# Antibody Fv design against a Rhodovulum DUF2383 domain-containing protein

The target was a DUF2383 domain-containing protein from Rhodovulum, with the sequence: MSLPISRSTAEALEAAIQSHLLLRGRLRQAVQTGRAGISPEEASAQGGCDLDRLLGGGDLAAAARGARHVREIARSHAEFHACAGRILRLVADRRVGTAERALGVELRDISNRMIAEIEALQDELKAPTGA

The starting Fv, numbered sequentially along each chain, was: VH: QVQLQQSDAELVKPGASVKISCKASGYTFTDHFMHWAKQKPEQGLEWIGYILPYDGSTKYNEKFKGKATLTADKSSSTAYMQLNSLTSEDSAVYFCKRGRRGHWGQGTTLTVSS VL: DIQMTQSPASLSVSVGETVTITCRASENIEDQLAWYQQKQGKSPQLLVYAANNLADGVPSRFSGSGSGTQYSLKINSLQSEDFGSYYCQHLLELPYTFGGGTRLEIK

Modelled complex:
Amino acid sequence: MSLPISRSTAEALEAAIQSHLLLRGRLRQAVQTGRAGISPEEASAQGGCDLDRLLGGGDLAAAARGARHVREIARSHAEFHACAGRILRLVADRRVGTAERALGVELRDISNRMIAEIEALQDELKAPTGA
Amino acid sequence: QVQLQQSDAELVKPGASVKISCKASGYTFTDHFMHWAKQKPEQGLEWIGYILPYDGSTKYNEKFKGKATLTADKSSSTAYMQLNSLTSEDSAVYFCKRGRRGHWGQGTTLTVSS
Amino acid sequence: DIQMTQSPASLSVSVGETVTITCRASENIEDQLAWYQQKQGKSPQLLVYAANNLADGVPSRFSGSGSGTQYSLKINSLQSEDFGSYYCQHLLELPYTFGGGTRLEIK
């Protein structure tokens, strides 16, 4: 009998970084081309996102050595998705200049802060044992 | 303190295989990706791949598929890289590194000479 | 694969001068760029992550900048301990390729 492939907290945080970088790239393409591969509603939705599940399940709070990084990740994650949705609405409204600024300044700052906090949490994870 | 202690320098013949070790201490070995990189003086640094010791899952740079095999032993907190079918192109310093922002091991020099 | 082109390959400068090293990515890497310092005979050490964030303990005379495909590492008022090699690496998607390096030598 083989053990099922399971996702550790470290692997899940790495996957969260990758999925948000992918979304950021799709936003850039949408701004550049005027054609979005996802809707503003899909981009703004936190529910169904892997990071949202990690934040809501308590797993990060249990794995973290303190609450600061988890709170900032939660804050910046919400800001990210709100900004992503707004960027796609601007693209749909053909507000290219405004969309470019929202992507290149606002989303960039939110995204880089979020990823930095996730990386900081990865460096501070507790052992998963009862020890 | 996080420490990554790599195995000693190796001198081997072409066609042989070698297994380089990276022993971790000061953190929970299973919870962090371990990356490997190759450095030649004239060619700089190349990323080889990573392993998550928790379940042994790996990802490789396509250039190193078939050349490098990454494994981990949870009981000894040691990551390994095996290099097969050695040629002079494999002569380099090899590093392990913990995660995206982690510490690097001290390096292991591999010399492939006939 | 995303290629990283780093320049210059080498640079001879005096203590106190300001140095700029550049990296160009073959495609947009979304700020996922790290800078490393490697002193002779040592392993690389992280200086900058996510394009413009200094790693803990790195002196403020170092700074990273850039976006998209163009990134720079700047060293203000160069100190004797800053001589060595510098590498950029992207961390957007596999494989995580490095730039060719810059050797910084004392004039």
């Amino acid at each position: 009998m083989s053990l099922p492939i399971s996702r550790s907290t470290a692997e899940a945080l790495e996957a969260a970084i990758q999925s948000h970088l992918l979304l950021r790239g799709r936003l850039r393409q949408a701004v550049q081309t005027g054609r979005a591969g996802i809707s503003p509603e899909e981009a703004s939705a936190q529910g169904g996102c892997d990071l949202d599940r990690l934040l809501g399940g308590g797993d990060l709070a249990a794995a973290a050595r303190g609450a600061r990084h988890v709170r900032e990740i939660a804050r910046s994650h919400a800001e990210f998705h709100a900004c992503a949705g707004r960027i796609l609405r601007l693209v749909a409204d053909r507000r290219v200049g405004t969309a470019e600024r929202a992507l290149g300044v606002e989303l960039r700052d939110i995204s880089n802060r979020m990823i930095a906090e996730i990386e900081a949490l990865q460096d501070e994870l507790k052992a998963p044992t009862g020890a | 303190q996080v420490q990554l202690q790599q195995s000693d320098a190796e001198l081997v013949k072409p066609g042989a295989s070698v297994k380089i070790s990276c022993k971790a201490s000061g953190y929970t070995f299973t919870d962090h990706f371990m990356h490997w990189a190759k450095q030649k003086p004239e060619q700089g640094l190349e990323w080889i791949g990573y392993i998550l010791p928790y379940d042994g899952s790996t990802k490789y740079n396509e250039k190193f598929k078939g050349k490098a095999t990454l494994t981990a032993d949870k009981s000894s907190s040691t990551a390994y890289m095996q290099l097969n079918s050695l040629t002079s192109e494999d002569s380099a310093v090899y590093f392990c590194k913990r995660g995206r922002r982690g510490h690097w091991g001290q390096g292991t020099t591999l010399t492939v000479s006939s | 694969d995303i290629q990283m082109t780093q320049s210059p390959a080498s640079l001879s400068v005096s203590v106190g001068e300001t140095v700029t090293i550049t990296c160009r990515a073959s495609e947009n890497i979304e700020d996922q760029l790290a800078w490393y310092q490697q002193k002779q005979g040592k392993s690389p050490q992280l200086l900058v992550y996510a394009a413009n964030n200094l790693a803990d303990g790195v002196p403020s005379r170092f700074s990273g900048s850039g976006s998209g495909t163009q990134y720079s590492l700047k060293i203000n008022s160069l100190q004797s301990e800053d001589f060595g090699s510098y590498y950029c690496q992207h961390l957007l998607e596999l494989p995580y390729t490095f730039g060719g390096g810059t050797r910084l030598e004392i004039k």

All structures and binding outcomes described here were predicted computationally, and none was measured experimentally.

## The light-chain surface and CDR-H3

The first step, light-chain Y49R, was predicted to bind worse than its parent, the starting design. This framework tyrosine had rested against A116 in a target helix, whereas the arginine variant could not be placed reliably on the target. A flexible, charged side chain was probably a poor substitute for a ring beside a small nonpolar residue.

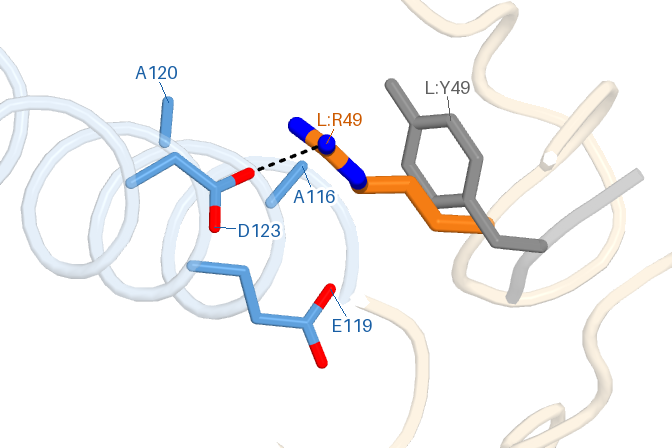
Light-chain Y49R is shown near target A116, E119, A120 and D123, with the old side chain gray, the new one orange and target residues blue. Throughout, dashed lines are the polar contacts of just the one model drawn; the description keeps to bonds found in a majority of the models.

Heavy-chain R101S, in CDR-H3, was also expected to hurt. The arginine had lain against target E119, formed a salt bridge with it and donated a hydrogen bond to the backbone of target A116. Serine lacks both the reach and the charge for that role, which may explain why the modelled complex became uncertain.

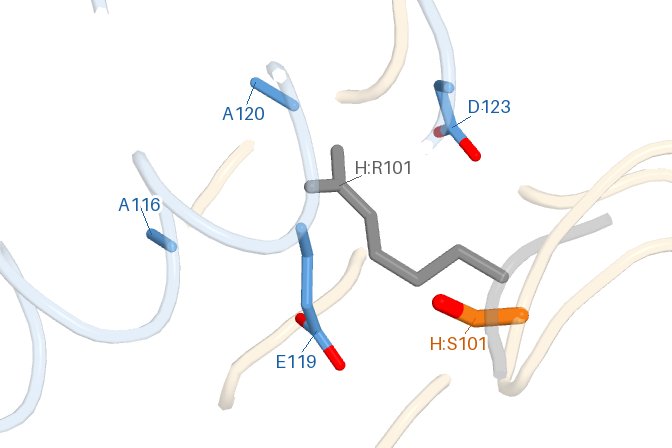
Heavy-chain R101S is shown with target A116, E119, A120 and D123.

Predicted binding was weaker with light-chain N28D, in CDR-L1. The asparagine had leaned on target R28, so an aspartate might have been expected to add a salt bridge, but no dependable binding arrangement emerged. The contacts did not explain this, although the loop was already acidic and may have tolerated further charge poorly.

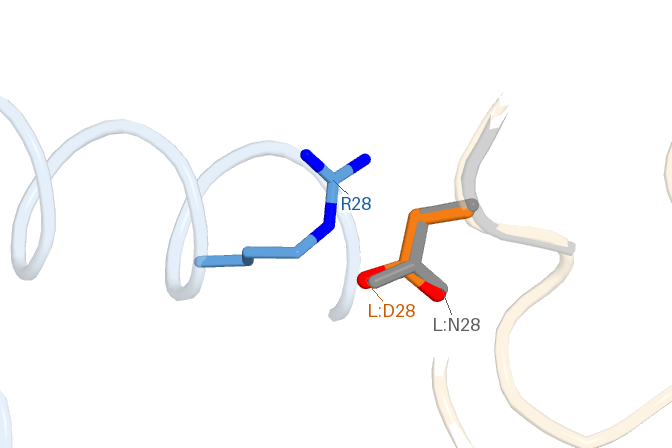
Light-chain N28D is shown beside target R28.

With light-chain L91T, in CDR-L3, predicted binding was much stronger, and this variant became the parent. The leucine had only grazed target Q18 and L21, and the threonine kept a faint contact with L21. Elsewhere, heavy-chain F33 gained contact with target A10, while heavy-chain R101 lost its salt bridge to target E119 and its hydrogen bond to the backbone of target A116. These exchanges did not readily account for so large a gain. The smaller, more polar residue may have let the loops settle differently.

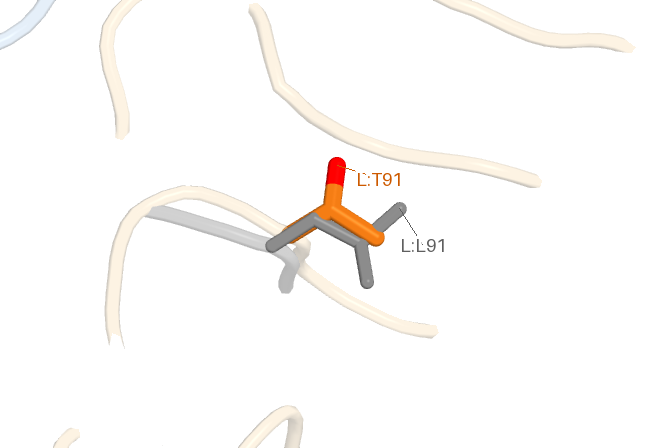
Light-chain L91T is shown alone, with no target residue close enough to be drawn.

## The heavy-chain loops and CDR-L1

Heavy-chain D31G, in CDR-H1, was predicted to bind far worse than the new parent. The aspartate had made only slight contact with target A10 and the C-terminal loop residues L125, K126 and A127, yet the glycine variant had no well-defined position on the target. Glycine removes the side chain entirely and frees the backbone, so the antibody loop may have become less ordered.

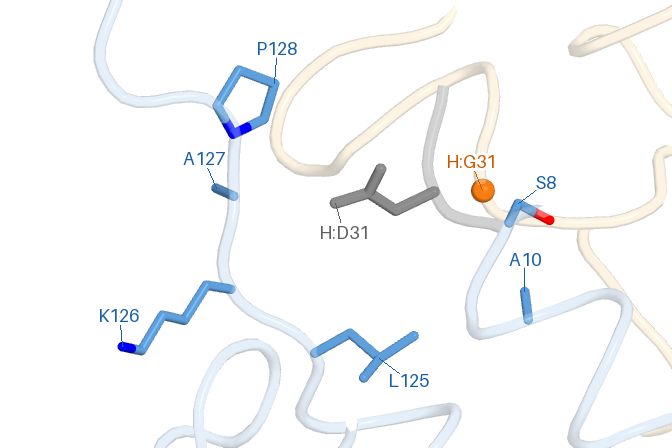
Heavy-chain D31G is shown with target S8, A10 and L125 through P128.

The next step, heavy-chain R98K in CDR-H3, was expected to hurt greatly despite preserving the charge. The arginine had formed a salt bridge with target D123 in the starting design but only brushed it in the parent. With lysine, the placement of the Fv was unreliable. So light a contact explained little, though arginine's flat guanidinium group offers hydrogen bonds that lysine cannot reproduce and may have supported the loop.

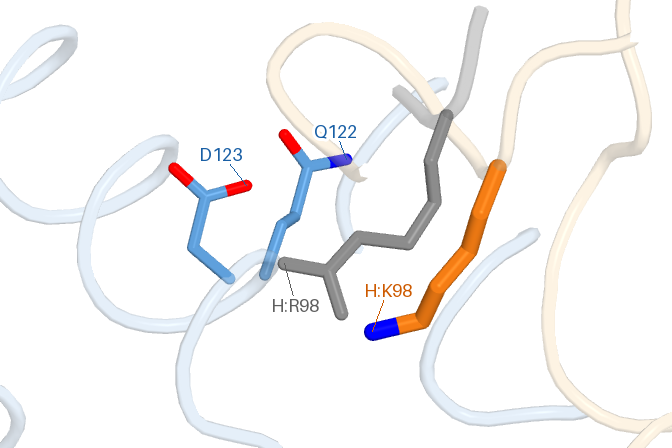
Heavy-chain R98K is shown beside target Q122 and D123.

Light-chain E30T, in CDR-L1, made predicted binding much weaker. The glutamate had formed salt bridges with target R24 and R28, and it also lay against R24 and hydrogen-bonded to it through its own backbone. The threonine variant yielded no trustworthy complex. Loss of the negative charge facing these arginines was the likely cause.

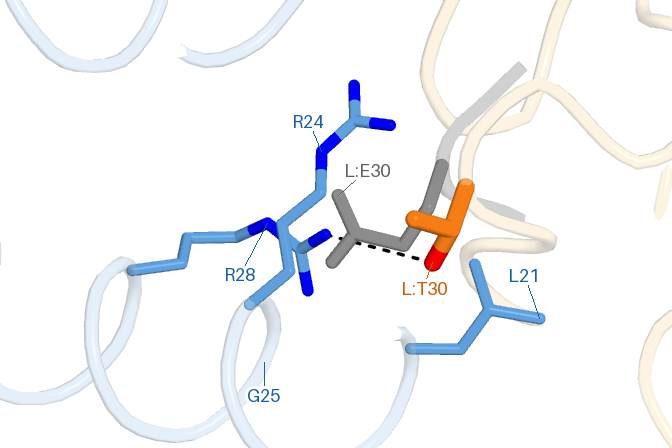
Light-chain E30T is shown with target L21, R24, G25 and R28.

Heavy-chain Y54H, in CDR-H2, was likewise predicted to bind far worse. In the parent, the tyrosine had merely skimmed S6 in the target's N-terminal loop, but the histidine variant could not be positioned with confidence. The larger ring or its hydroxyl may have mattered, although the contacts gave little explanation.

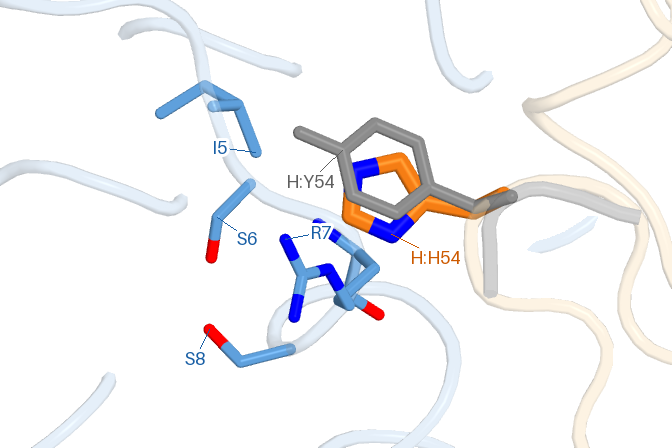
Heavy-chain Y54H, laid onto the parent's pose, is shown with target I5, S6, R7 and S8.

Light-chain E30D was expected to help, and it was carried forward alongside light-chain L91T. The aspartate retained the salt bridges to target R24 and R28, as well as the packing and backbone hydrogen bond with R24. Because the contacts were unchanged, they did not explain the gain, but a shorter side chain may have held the carboxylate in place with less freedom to lose. Together with the threonine result, this suggested that the position needed an acid.

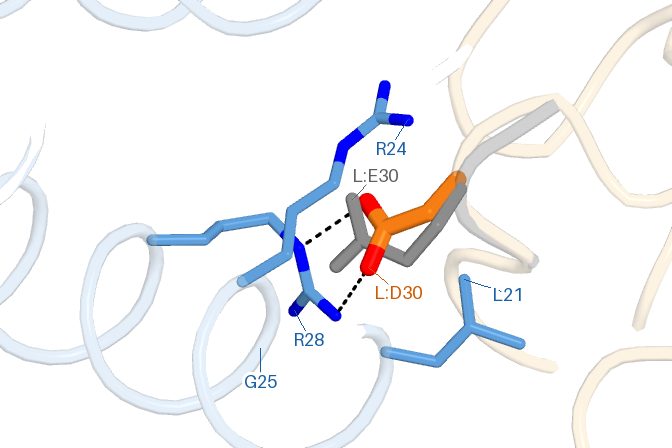
Light-chain E30D is shown with target L21, R24, G25 and R28.

## CDR-H1, CDR-H2 and the CDR-L2 edge

Predicted binding fell sharply with heavy-chain L52F, in CDR-H2. The leucine had sat against target E11, and the phenylalanine extended this contact to target S8 and A10. However, heavy-chain F33 lost its contact with target A10, and light-chain Y96 lost a hydrogen bond to target E14. The bulkier ring apparently gained its contacts at the expense of better ones nearby.

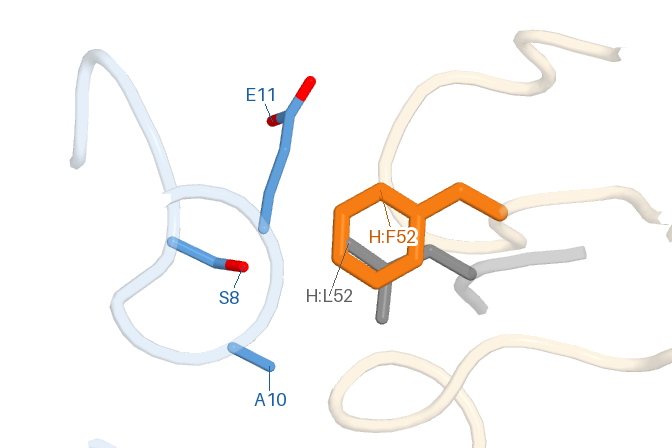
Heavy-chain L52F is shown with target S8, A10 and E11.

Heavy-chain H32L, in CDR-H1, was predicted to bind much worse than the parent. The histidine had hydrogen-bonded to the backbone of target Q122 and L125 and rested on target D123, where the helix gives way to the C-terminal loop. Leucine only lay against Q122, and a contact gained between light-chain Y49 and target A116 did not compensate. Backbone groups at a helix end often lack hydrogen-bonding partners, which a leucine side chain cannot supply.

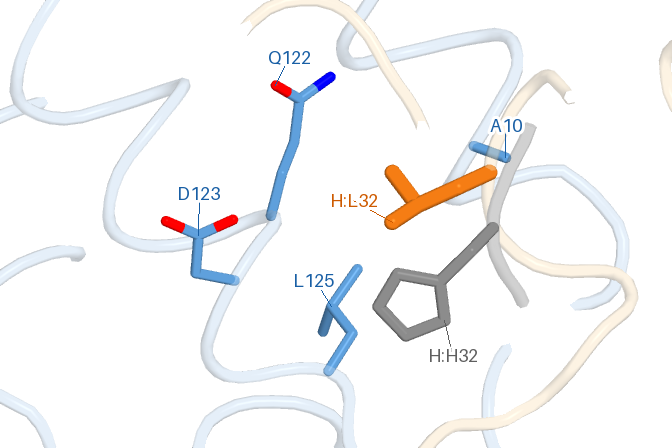
Heavy-chain H32L is shown with target A10, Q122, D123 and L125.

Heavy-chain D31A gave stronger predicted binding and was retained in the parent. The aspartate had by then been lying against target K126, whereas the alanine nestled against target L125 and A127. Heavy-chain T30 also reached target P128, and heavy-chain Y54 reached target P128 and T129, although light-chain Y96 lost a hydrogen bond to target Q18. A methyl group probably suited this largely nonpolar stretch and let it approach more closely, without the flexibility introduced by glycine.

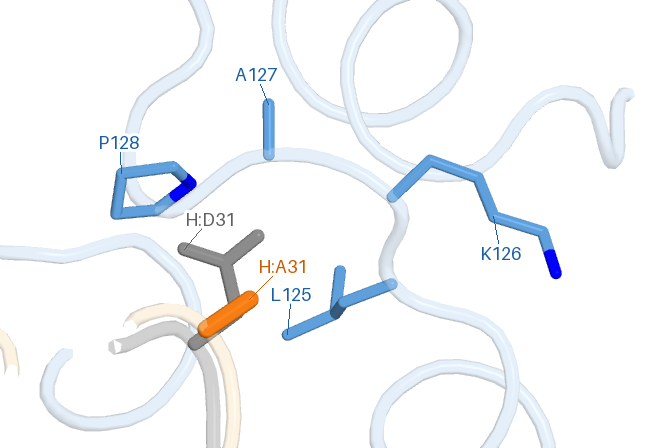
Heavy-chain D31A is shown with target L125, K126, A127 and P128.

In the following step, heavy-chain F33H was expected to hurt severely. This CDR-H1 phenylalanine had covered target A10, E11 and E14, and with histidine the model found no convincing way to seat the Fv. Despite the nearby acids, this patch seemed to favor a nonpolar ring, which could rest on the alanine and the aliphatic portions of the glutamates.

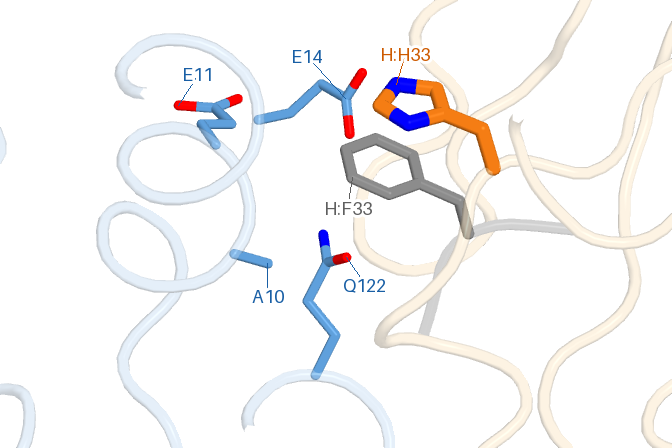
Heavy-chain F33H is shown with target A10, E11, E14 and Q122.

Light-chain N53K, in CDR-L2, left predicted binding essentially unchanged and was not kept. The asparagine had made no consistent contact with the target, while the lysine reached target N112 and A116. Neither offered a complementary charge, and the added contact may only have offset the cost of restraining a long side chain.

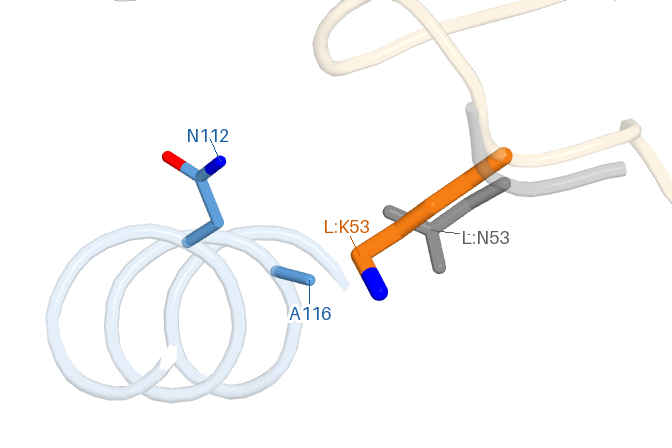
Light-chain N53K is shown beside target N112 and A116.

Heavy-chain A31M was predicted to bind worse than the alanine-bearing parent. Methionine kept the contact with target L125 but exchanged target A127 for K126. Heavy-chain T28 gained contact with target A127 while losing its hydrogen bond to the backbone of K126. Heavy-chain T30 also parted from target P128, as did heavy-chain F33 from target A10. The longer side chain seemed to displace the target loop, so that among the residues tried, alanine offered the best balance of size and nonpolar character.

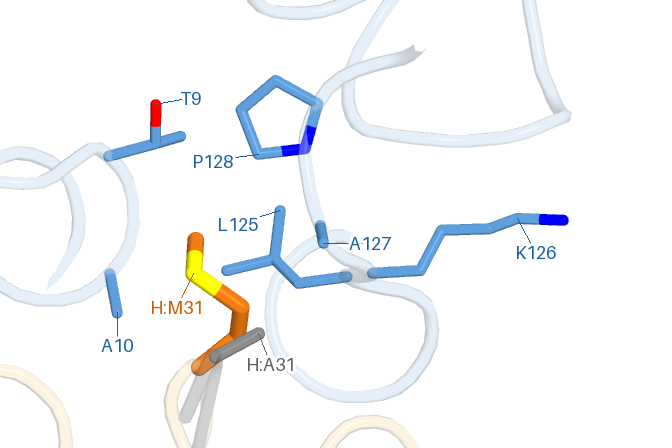
Heavy-chain A31M is shown with target T9, A10 and L125 through P128.

## The interface as a whole

The best design combined light-chain L91T, light-chain E30D and heavy-chain D31A. It was predicted to bind far better than the starting Fv, with a confidently modelled interface. Its sequence was: VH: QVQLQQSDAELVKPGASVKISCKASGYTFTAHFMHWAKQKPEQGLEWIGYILPYDGSTKYNEKFKGKATLTADKSSSTAYMQLNSLTSEDSAVYFCKRGRRGHWGQGTTLTVSS VL: DIQMTQSPASLSVSVGETVTITCRASENIDDQLAWYQQKQGKSPQLLVYAANNLADGVPSRFSGSGSGTQYSLKINSLQSEDFGSYYCQHTLELPYTFGGGTRLEIK

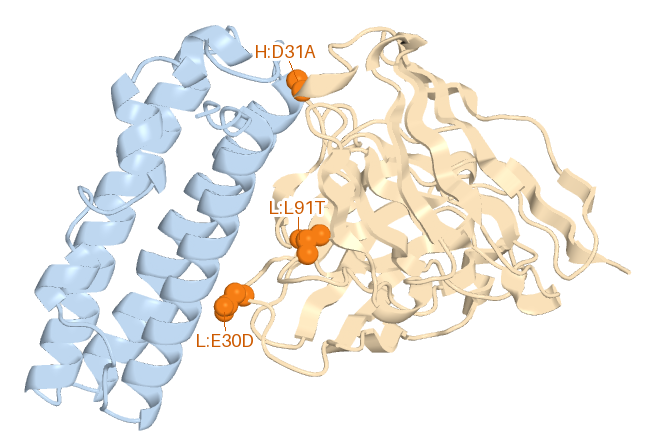
The final complex is shown with the target pale blue, the binder pale orange and the side chains that differ from the start as orange spheres.

The predictions favored acids opposite the target's arginines. Light-chain D30 paired with target R24 and R28, and light-chain D31, which was never varied, paired with target R24 and R108. Opposite the target's acidic residues, they favored keeping the CDR-H3 arginines: heavy-chain R98 at the backbone of target D123, heavy-chain R101 against target E119, and the untested heavy-chain R100 bridging target E14 and E119.

At the target's C-terminal helix end and loop, the predictions favored a hydrogen-bonding histidine at heavy-chain position 32 and a small nonpolar residue at position 31. Around target S6 to E14, they favored heavy-chain F33, L52 and Y54. In the light chain, threonine was preferred to leucine at position 91, and N28 and Y49 were best left in place.

The changes to avoid, according to these predictions, were removing the acid at light-chain position 30, introducing charge at light-chain positions 28 or 49, replacing the tested CDR-H3 arginines, substituting histidine for heavy-chain F33 or Y54, and placing leucine at heavy-chain position 32. Glycine at heavy-chain position 31 was also disfavored, as was extra bulk at heavy-chain positions 31 and 52, where new contacts came with the loss of neighboring ones.